How does a protein grip a surface where greasy and polar groups lie side by side? On bacterial 5-hydroxyisourate hydrolase, the site in question spread across strands and loops, mixing leucine, isoleucine and tryptophan with histidines, charged side chains and exposed backbone. A binder had to cover the nonpolar parts while giving any buried polar group a partner. Ours was a nanobody, and every structure and binding effect we will discuss was computed, with none measured.

The target sequence: MATLTSHTLNGTDGTHAGEIPVTLTNLTTSTVTFTAQMDEGGRLSENIDAKDIDPDAMYELVFDTAGYWAARNMPAAVTQIALRFAMTDPEGAYHMPVILNPNSYSMWTSR

The starting nanobody: QVQLVESGGGLVQAGGSLRLSCAASGYTDSIDLVGWFRQAPGKEREGVAAMMVEDGSTLYADSVKGRFTISRDKGKNTVYLQMDSLKPEDTATYYCAAVDLSDYEKDEFHWGQGTQVTVSS

Modelled complex:
Amino acid sequence: MATLTSHTLNGTDGTHAGEIPVTLTNLTTSTVTFTAQMDEGGRLSENIDAKDIDPDAMYELVFDTAGYWAARNMPAAVTQIALRFAMTDPEGAYHMPVILNPNSYSMWTSR
Amino acid sequence: QVQLVESGGGLVQAGGSLRLSCAASGYTDSIDLVGWFRQAPGKEREGVAAMMVEDGSTLYADSVKGRFTISRDKGKNTVYLQMDSLKPEDTATYYCAAVDLSDYEKDEFHWGQGTQVTVSS
Repeated sequence: MATLTSHTLNGTDGTHAGEIPVTLTNLTTSTVTFTAQMDEGGRLSENIDAKDIDPDAMYELVFDTAGYWAARNMPAAVTQIALRFAMTDPEGAYHMPVILNPNSYSMWTSR
Repeated sequence: QVQLVESGGGLVQAGGSLRLSCAASGYTDSIDLVGWFRQAPGKEREGVAAMMVEDGSTLYADSVKGRFTISRDKGKNTVYLQMDSLKPEDTATYYCAAVDLSDYEKDEFHWGQGTQVTVSS
């Protein structure tokens, strides 16, 4: 079983960025693996059965950030963030943290 | 956990320079990003500069770009903010911040106590 985790943080004020819609898609098959929403603390934790992971596929995790900035009356040029990656270990742990700003973001995988 | 102590604030004339330091102690191996925020009286805290620990890449707020420089002494666990061409609008309490993103349950900002910077016209 793979675990996919994420944390969205607001880089403008140093708080958690909660309630952002997210979608994981298998781009190779054009199928949605899951849809979710970041919780109030800006955290995501999803377990994916190893048999449902194609280790050769490209996956895309999309954060729909436009609503988050609109609710704060902050104009933003970055309204969606799409991260493309492989899950080559169907039993792996994948952590995809993002620090959000209205016109930029920072992301890296841990380890 | 991680503890952060800022120093180097003070009073300076417009056009002057200051260098802020942030000494990190405790368990620092999991820190992914270090940076500086500031808060002026009656305003919300705002990000100023950040550096990714792994590759040294940097990000600056537009209001300080070209005037401020973040740097790091890895051997001393110390982060610096060099502030040049200071303006009265830069007057604020400056906070060092560190972000741990290595463990999803422990992802959070760690804050120092703040150091006051006052820029007189």

Numbering runs sequentially along each chain, without an antibody scheme. At the outset, the binder's CDR3 loop lay across target H7, L9, R43, H95, P97 and I99. Its CDR1 and CDR2 met target W108, and its framework met target T12, D13 and G14. Each variant was made from the best design so far, the working design, and compared with it. All replacements were in the binder.

## Variant 1: D107N/F109Y

We begin in CDR3, where D107 hydrogen-bonded to target H7, H95 and R43, and F109 rested against target L9 and G14. With D107N/F109Y, the nanobody was predicted to bind worse. No reliable pose emerged, so we could not tell whether the lost charge, the added hydroxyl or their combination was responsible.

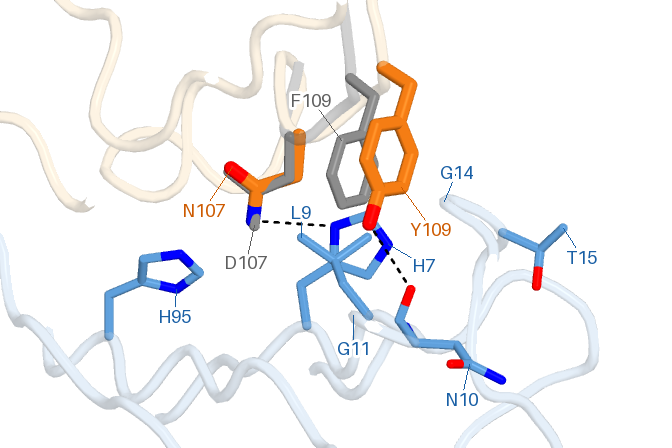
D107N/F109Y near target H7, L9, G14 and H95, with old side chains gray, new ones orange and target residues blue. In every panel, a dashed line is a polar contact in that particular model; some don't hold up in repeat predictions, and the text doesn't count them.

## Variant 2: S102A/E105D/D107Y

In CDR3, S102 only grazed target H95 and S110, and E105 grazed target R43, while D107 held both histidines. Predicted affinity for S102A/E105D/D107Y was lower. Its placement was uncertain, but tyrosine may have been too bulky for the aspartate's polar niche.

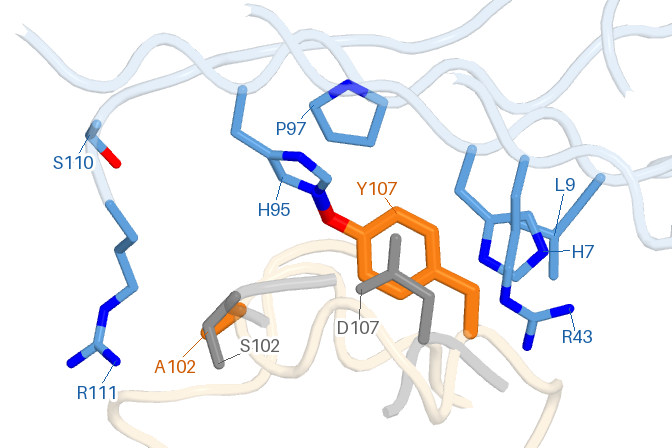
S102A and D107Y near target H7, R43, H95 and S110.

## Variant 3: M52E/D107E

M52E changed a CDR2 methionine lying against target W108, and D107E lengthened the acid beside the histidines. The pair was predicted to bind worse and gave no dependable pose. A charge may have suited the tryptophan poorly, or the longer acid may have overshot its partners.

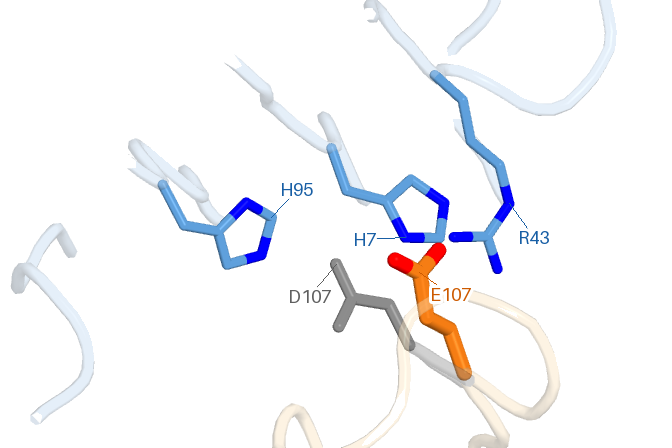
D107E, laid onto the earlier design's pose, beside target H7, R43 and H95.

## Variant 4: Y104N/D107N

Y104 in CDR3 leaned on target T5, R43 and H95, and Y104N/D107N turned both it and the histidine-binding aspartate into asparagine. Predicted affinity was lower, so the start remained our working design. The complex could not be placed with confidence, though losing the ring's broad surface was a plausible cost.

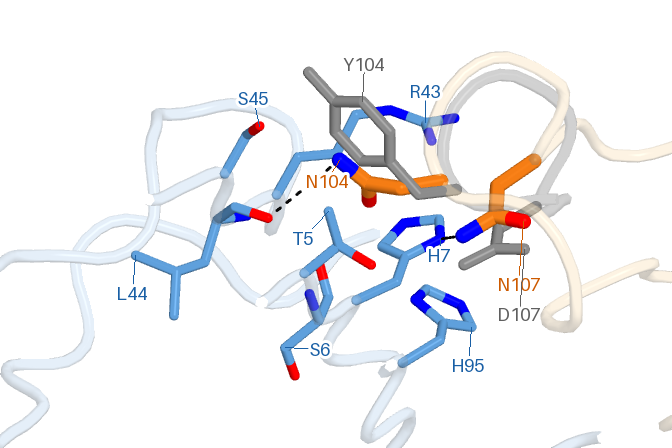
Y104N/D107N near target T5, H7, R43 and H95.

## Variant 5: D32R/L33Y

Now to CDR1, where D32 hydrogen-bonded to and lay against target W108, and L33 hardly reached target I99. D32R/L33Y was predicted to bind far better and became the working design.

R32 kept the packing without the hydrogen bond, and Y33 settled against target I99 and S106. Elsewhere, binder E54 and S102 engaged target W108, and binder V99 reached target L9. Arginine can lie favorably against an aromatic ring, and tyrosine covers more surface than leucine, so either could have helped.

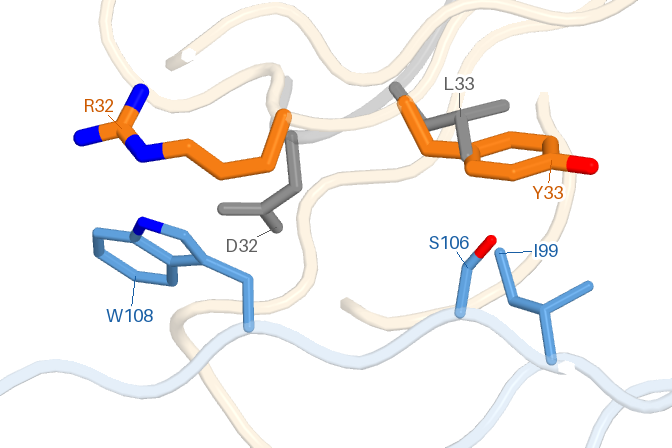
D32R/L33Y near target I99, S106 and W108.

## Variant 6: L101M/F109Y

CDR3's L101 now sat on target P97, I99 and W108, with F109 still on target L9 and G14. L101M/F109Y had higher predicted affinity, and both replacements were carried forward.

M101 kept leucine's contacts and added target M107. Y109 kept its packing and hydrogen-bonded to the backbone of target N10, while framework R45 gained a bond to the backbone of target G14. Methionine's flexible reach and tyrosine's hydroxyl both seemed to extend an existing fit. Notice that F109Y had fared differently in variant 1, in different company.

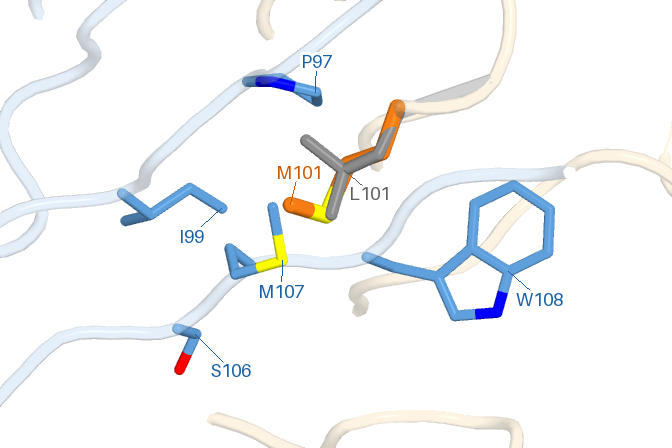
L101M near target P97, I99, M107 and W108.

## Variant 7: E54G/L59M/D107A

In CDR2, E54 by now only brushed target W108, and L59 brushed target N101 and S104. D107 bonded to the histidines and formed a salt bridge with target R43. E54G/L59M/D107A was predicted to bind far worse, with no trustworthy pose. Alanine's side chain cannot hydrogen-bond, which made it the likeliest cause.

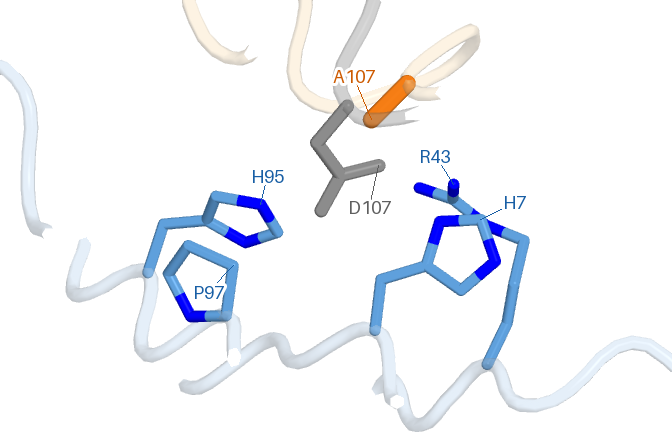
D107A near target H7, R43 and H95.

## Variant 8: Y33P/L59T/D107N

Y33P removed the ring on target I99 and S106, L59T changed a marginal contact, and D107N neutralized the partner of target H7, H95 and R43. This combination was predicted to bind better and became the working design.

Neither P33 nor T59 touched the target consistently. N107 gave up the salt bridge but made backbone hydrogen bonds with target H7 and R43, bonded to H95 and packed against both histidines. Binder S30 and V99 gained contacts with target W108, although binder Y104 left target H95 and binder E44 came near the like-charged target D13.

Proline may have reshaped CDR1, and a neutral amide is cheaper to bury than an acid. But D107N had also appeared in variants 1 and 4, so any benefit probably depended on context.

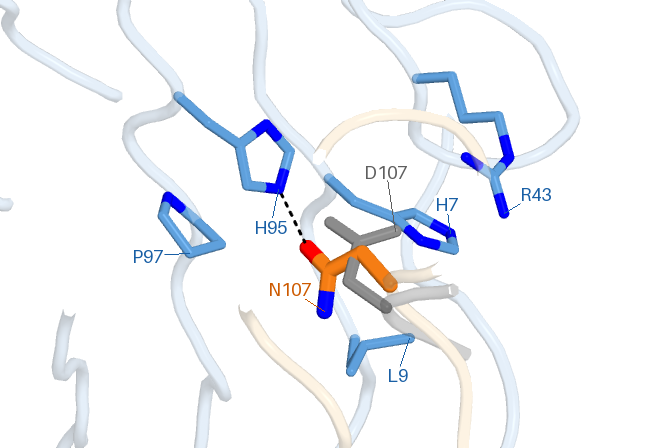
D107N near target H7, R43, H95 and P97.

## Variant 9: E54M/Y104N/E108Y

E54 no longer had a steady partner, Y104 lay on target T5, R43 and S45, and CDR3's E108 formed a salt bridge with target R43. Predicted affinity for E54M/Y104N/E108Y was much lower. No convincing pose was found, perhaps because the arginine lost its aromatic neighbor and its counter-charge together.

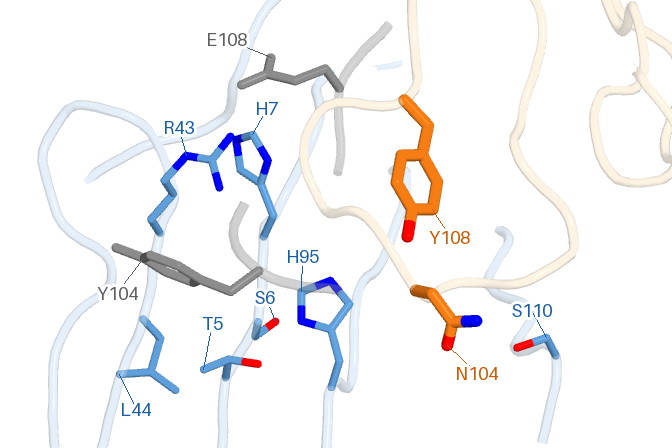
Y104N and E108Y, laid onto the earlier design's pose, near target T5, H7 and R43.

## Variant 10: R32T/M101L

Both residues altered by R32T/M101L touched target W108, and M101 also spanned target P97, V98, I99 and M107. The variant was predicted to bind much worse.

T32 still met the tryptophan, but L101 reached only target P97 and W108. Binder S30 lost its hydrogen bond, and binder Y104 traded target S45 for H95. Thinner coverage of the hydrophobic patch was a likely reason, with either replacement possibly contributing.

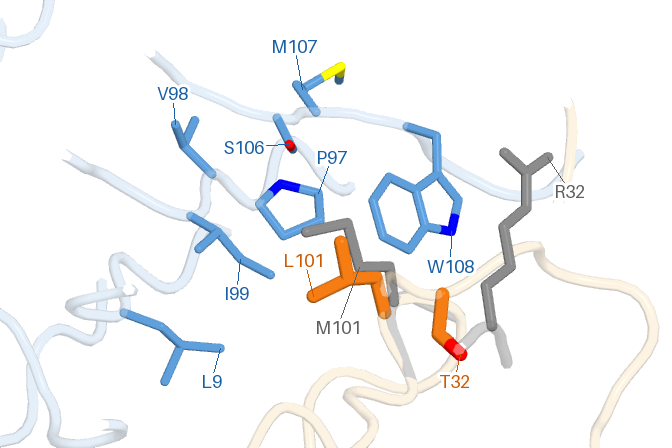
R32T/M101L near target P97, V98, I99, M107 and W108.

## Variant 11: M101S/D103K/Y104Q

M101S/D103K/Y104Q changed the methionine on that patch, an aspartate with a backbone bond to target H95, and the tyrosine on target R43. Predicted affinity was far lower, and the pose was unresolved. Polar side chains probably could not stand in for those large packing surfaces.

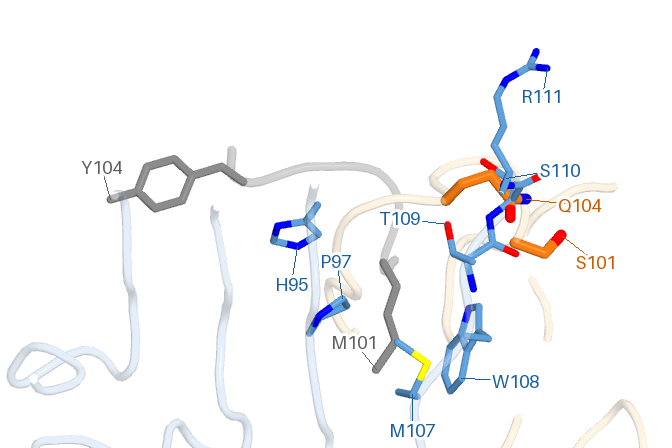
M101S and Y104Q, laid onto the earlier design's pose, with target H95, P97, M107 and W108.

## Variant 12: M101L/N107S

M101L/N107S shortened the residues covering the hydrophobic patch and the histidines. It was predicted to bind far worse.

Leucine again reached only target P97 and W108. S107 preserved the hydrogen bonds but no longer packed on target H95. Binder E108 lost its salt bridge, and binder R45 its bond to target D13. The shorter side chains seemed to loosen the wider interface.

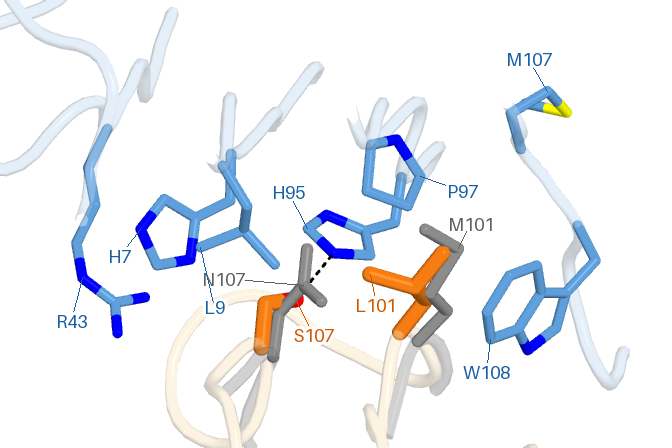
M101L/N107S near target H7, H95, P97 and W108.

## Variant 13: D103S/N107S

D103S/N107S put serine at two CDR3 positions that bonded to target H95, with N107 also holding target H7 and R43. Predicted affinity was much lower.

Yet both serines kept their contacts, and S107 even added a bond to target H7, so the local picture did not explain the result. Binder M101 lost target M107 and binder E108 again lost its salt bridge, possibly reflecting a shifted loop.

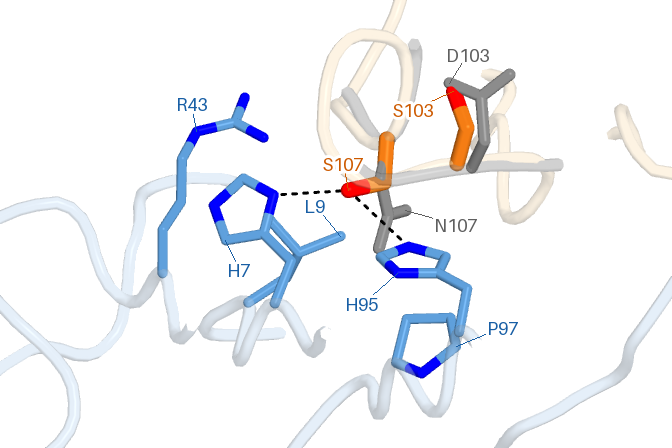
D103S/N107S near target H7, R43 and H95.

## Variant 14: R32D/N107D/Y109F

R32D/N107D/Y109F restored the original residues facing target W108, the histidines and the backbone of N10. This variant was predicted to bind far worse and could not be placed reliably. The reversions apparently mattered as a group, but their shares were unknown.

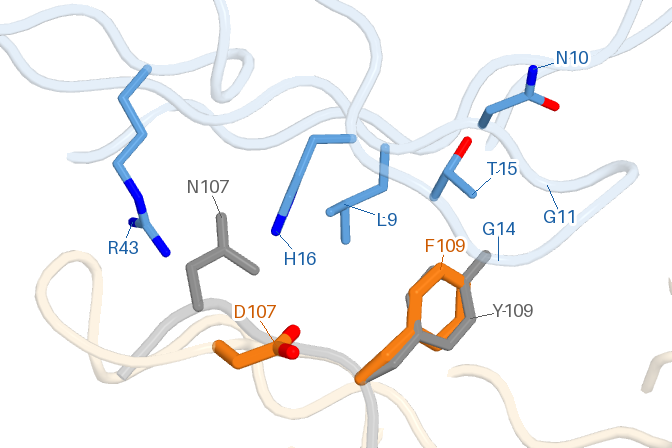
N107D and Y109F with target L9, N10, G14 and R43.

## Variant 15: S30Y/V34W/Y104G

S30 made a backbone hydrogen bond with target W108, its CDR1 neighbor V34 skimmed target I99 and W108, and Y104 covered target T5, R43 and S45. For S30Y/V34W/Y104G, predicted affinity was far lower. Without a credible pose, we could only suspect crowding in CDR1 or the loss of the CDR3 ring.

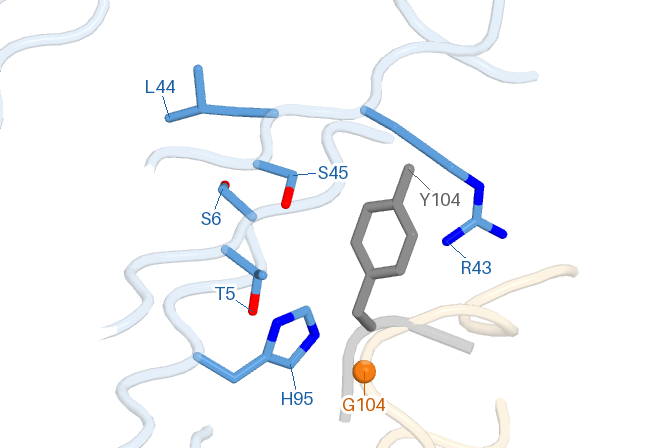
Y104G near target T5, R43 and S45.

## Variant 16: N107Y/Y109L

N107Y/Y109L enlarged the residue at the histidines and replaced the ring on target L9 and G14. It was predicted to bind much worse, with no settled pose. Tyrosine may again have crowded position 107, and leucine offered no hydroxyl for the backbone of target N10.

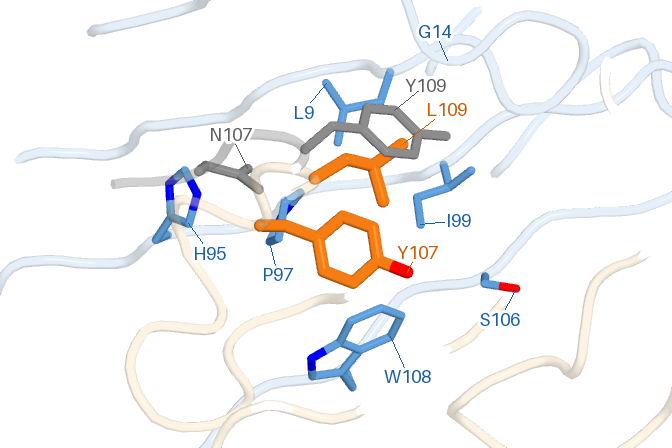
N107Y/Y109L, laid onto the earlier design's pose, near target L9, G14 and H95.

## What this target wants

The best design overall was variant 8, carrying D32R/L33P/L59T/L101M/D107N/F109Y. It was predicted to bind far better than the start, with a confidently modelled interface.

Its sequence: QVQLVESGGGLVQAGGSLRLSCAASGYTDSIRPVGWFRQAPGKEREGVAAMMVEDGSTTYADSVKGRFTISRDKGKNTVYLQMDSLKPEDTATYYCAAVDMSDYEKNEYHWGQGTQVTVSS

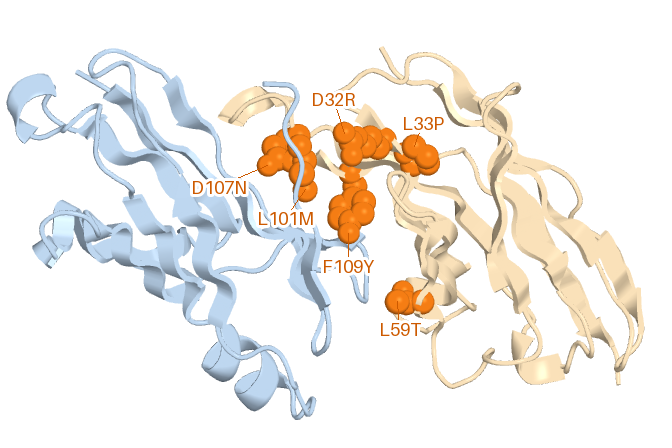
The final complex, with the target pale blue, the binder pale orange and side chains that differ from the start as orange spheres.

No replacement was tried alone, so these lessons are inferences. The predictions favored long side chains on the hydrophobic patch: binder M101 across target P97, V98, I99, M107 and W108, with binder R32 also against that tryptophan. At target H7 and H95, they favored a compact hydrogen-bonding residue at binder 107, with asparagine in the best combination and aspartate workable in earlier ones.

They also favored binder Y104 and E108 around target R43, and binder Y109 covering target L9 and G14 while bonding to the backbone of N10. Framework F37, R45, G47 and W111, never varied, held the target's T12 to G14 stretch.

The changes to avoid were those that recurred in variants with lower predicted affinity: shortening M101, removing the ring at 104, or putting serine or tyrosine at 107. Alanine and glutamate at 107 were doubtful too. Above all, the predictions favored combinations that fitted together, since the same replacement could accompany a loss in one setting and a gain in another.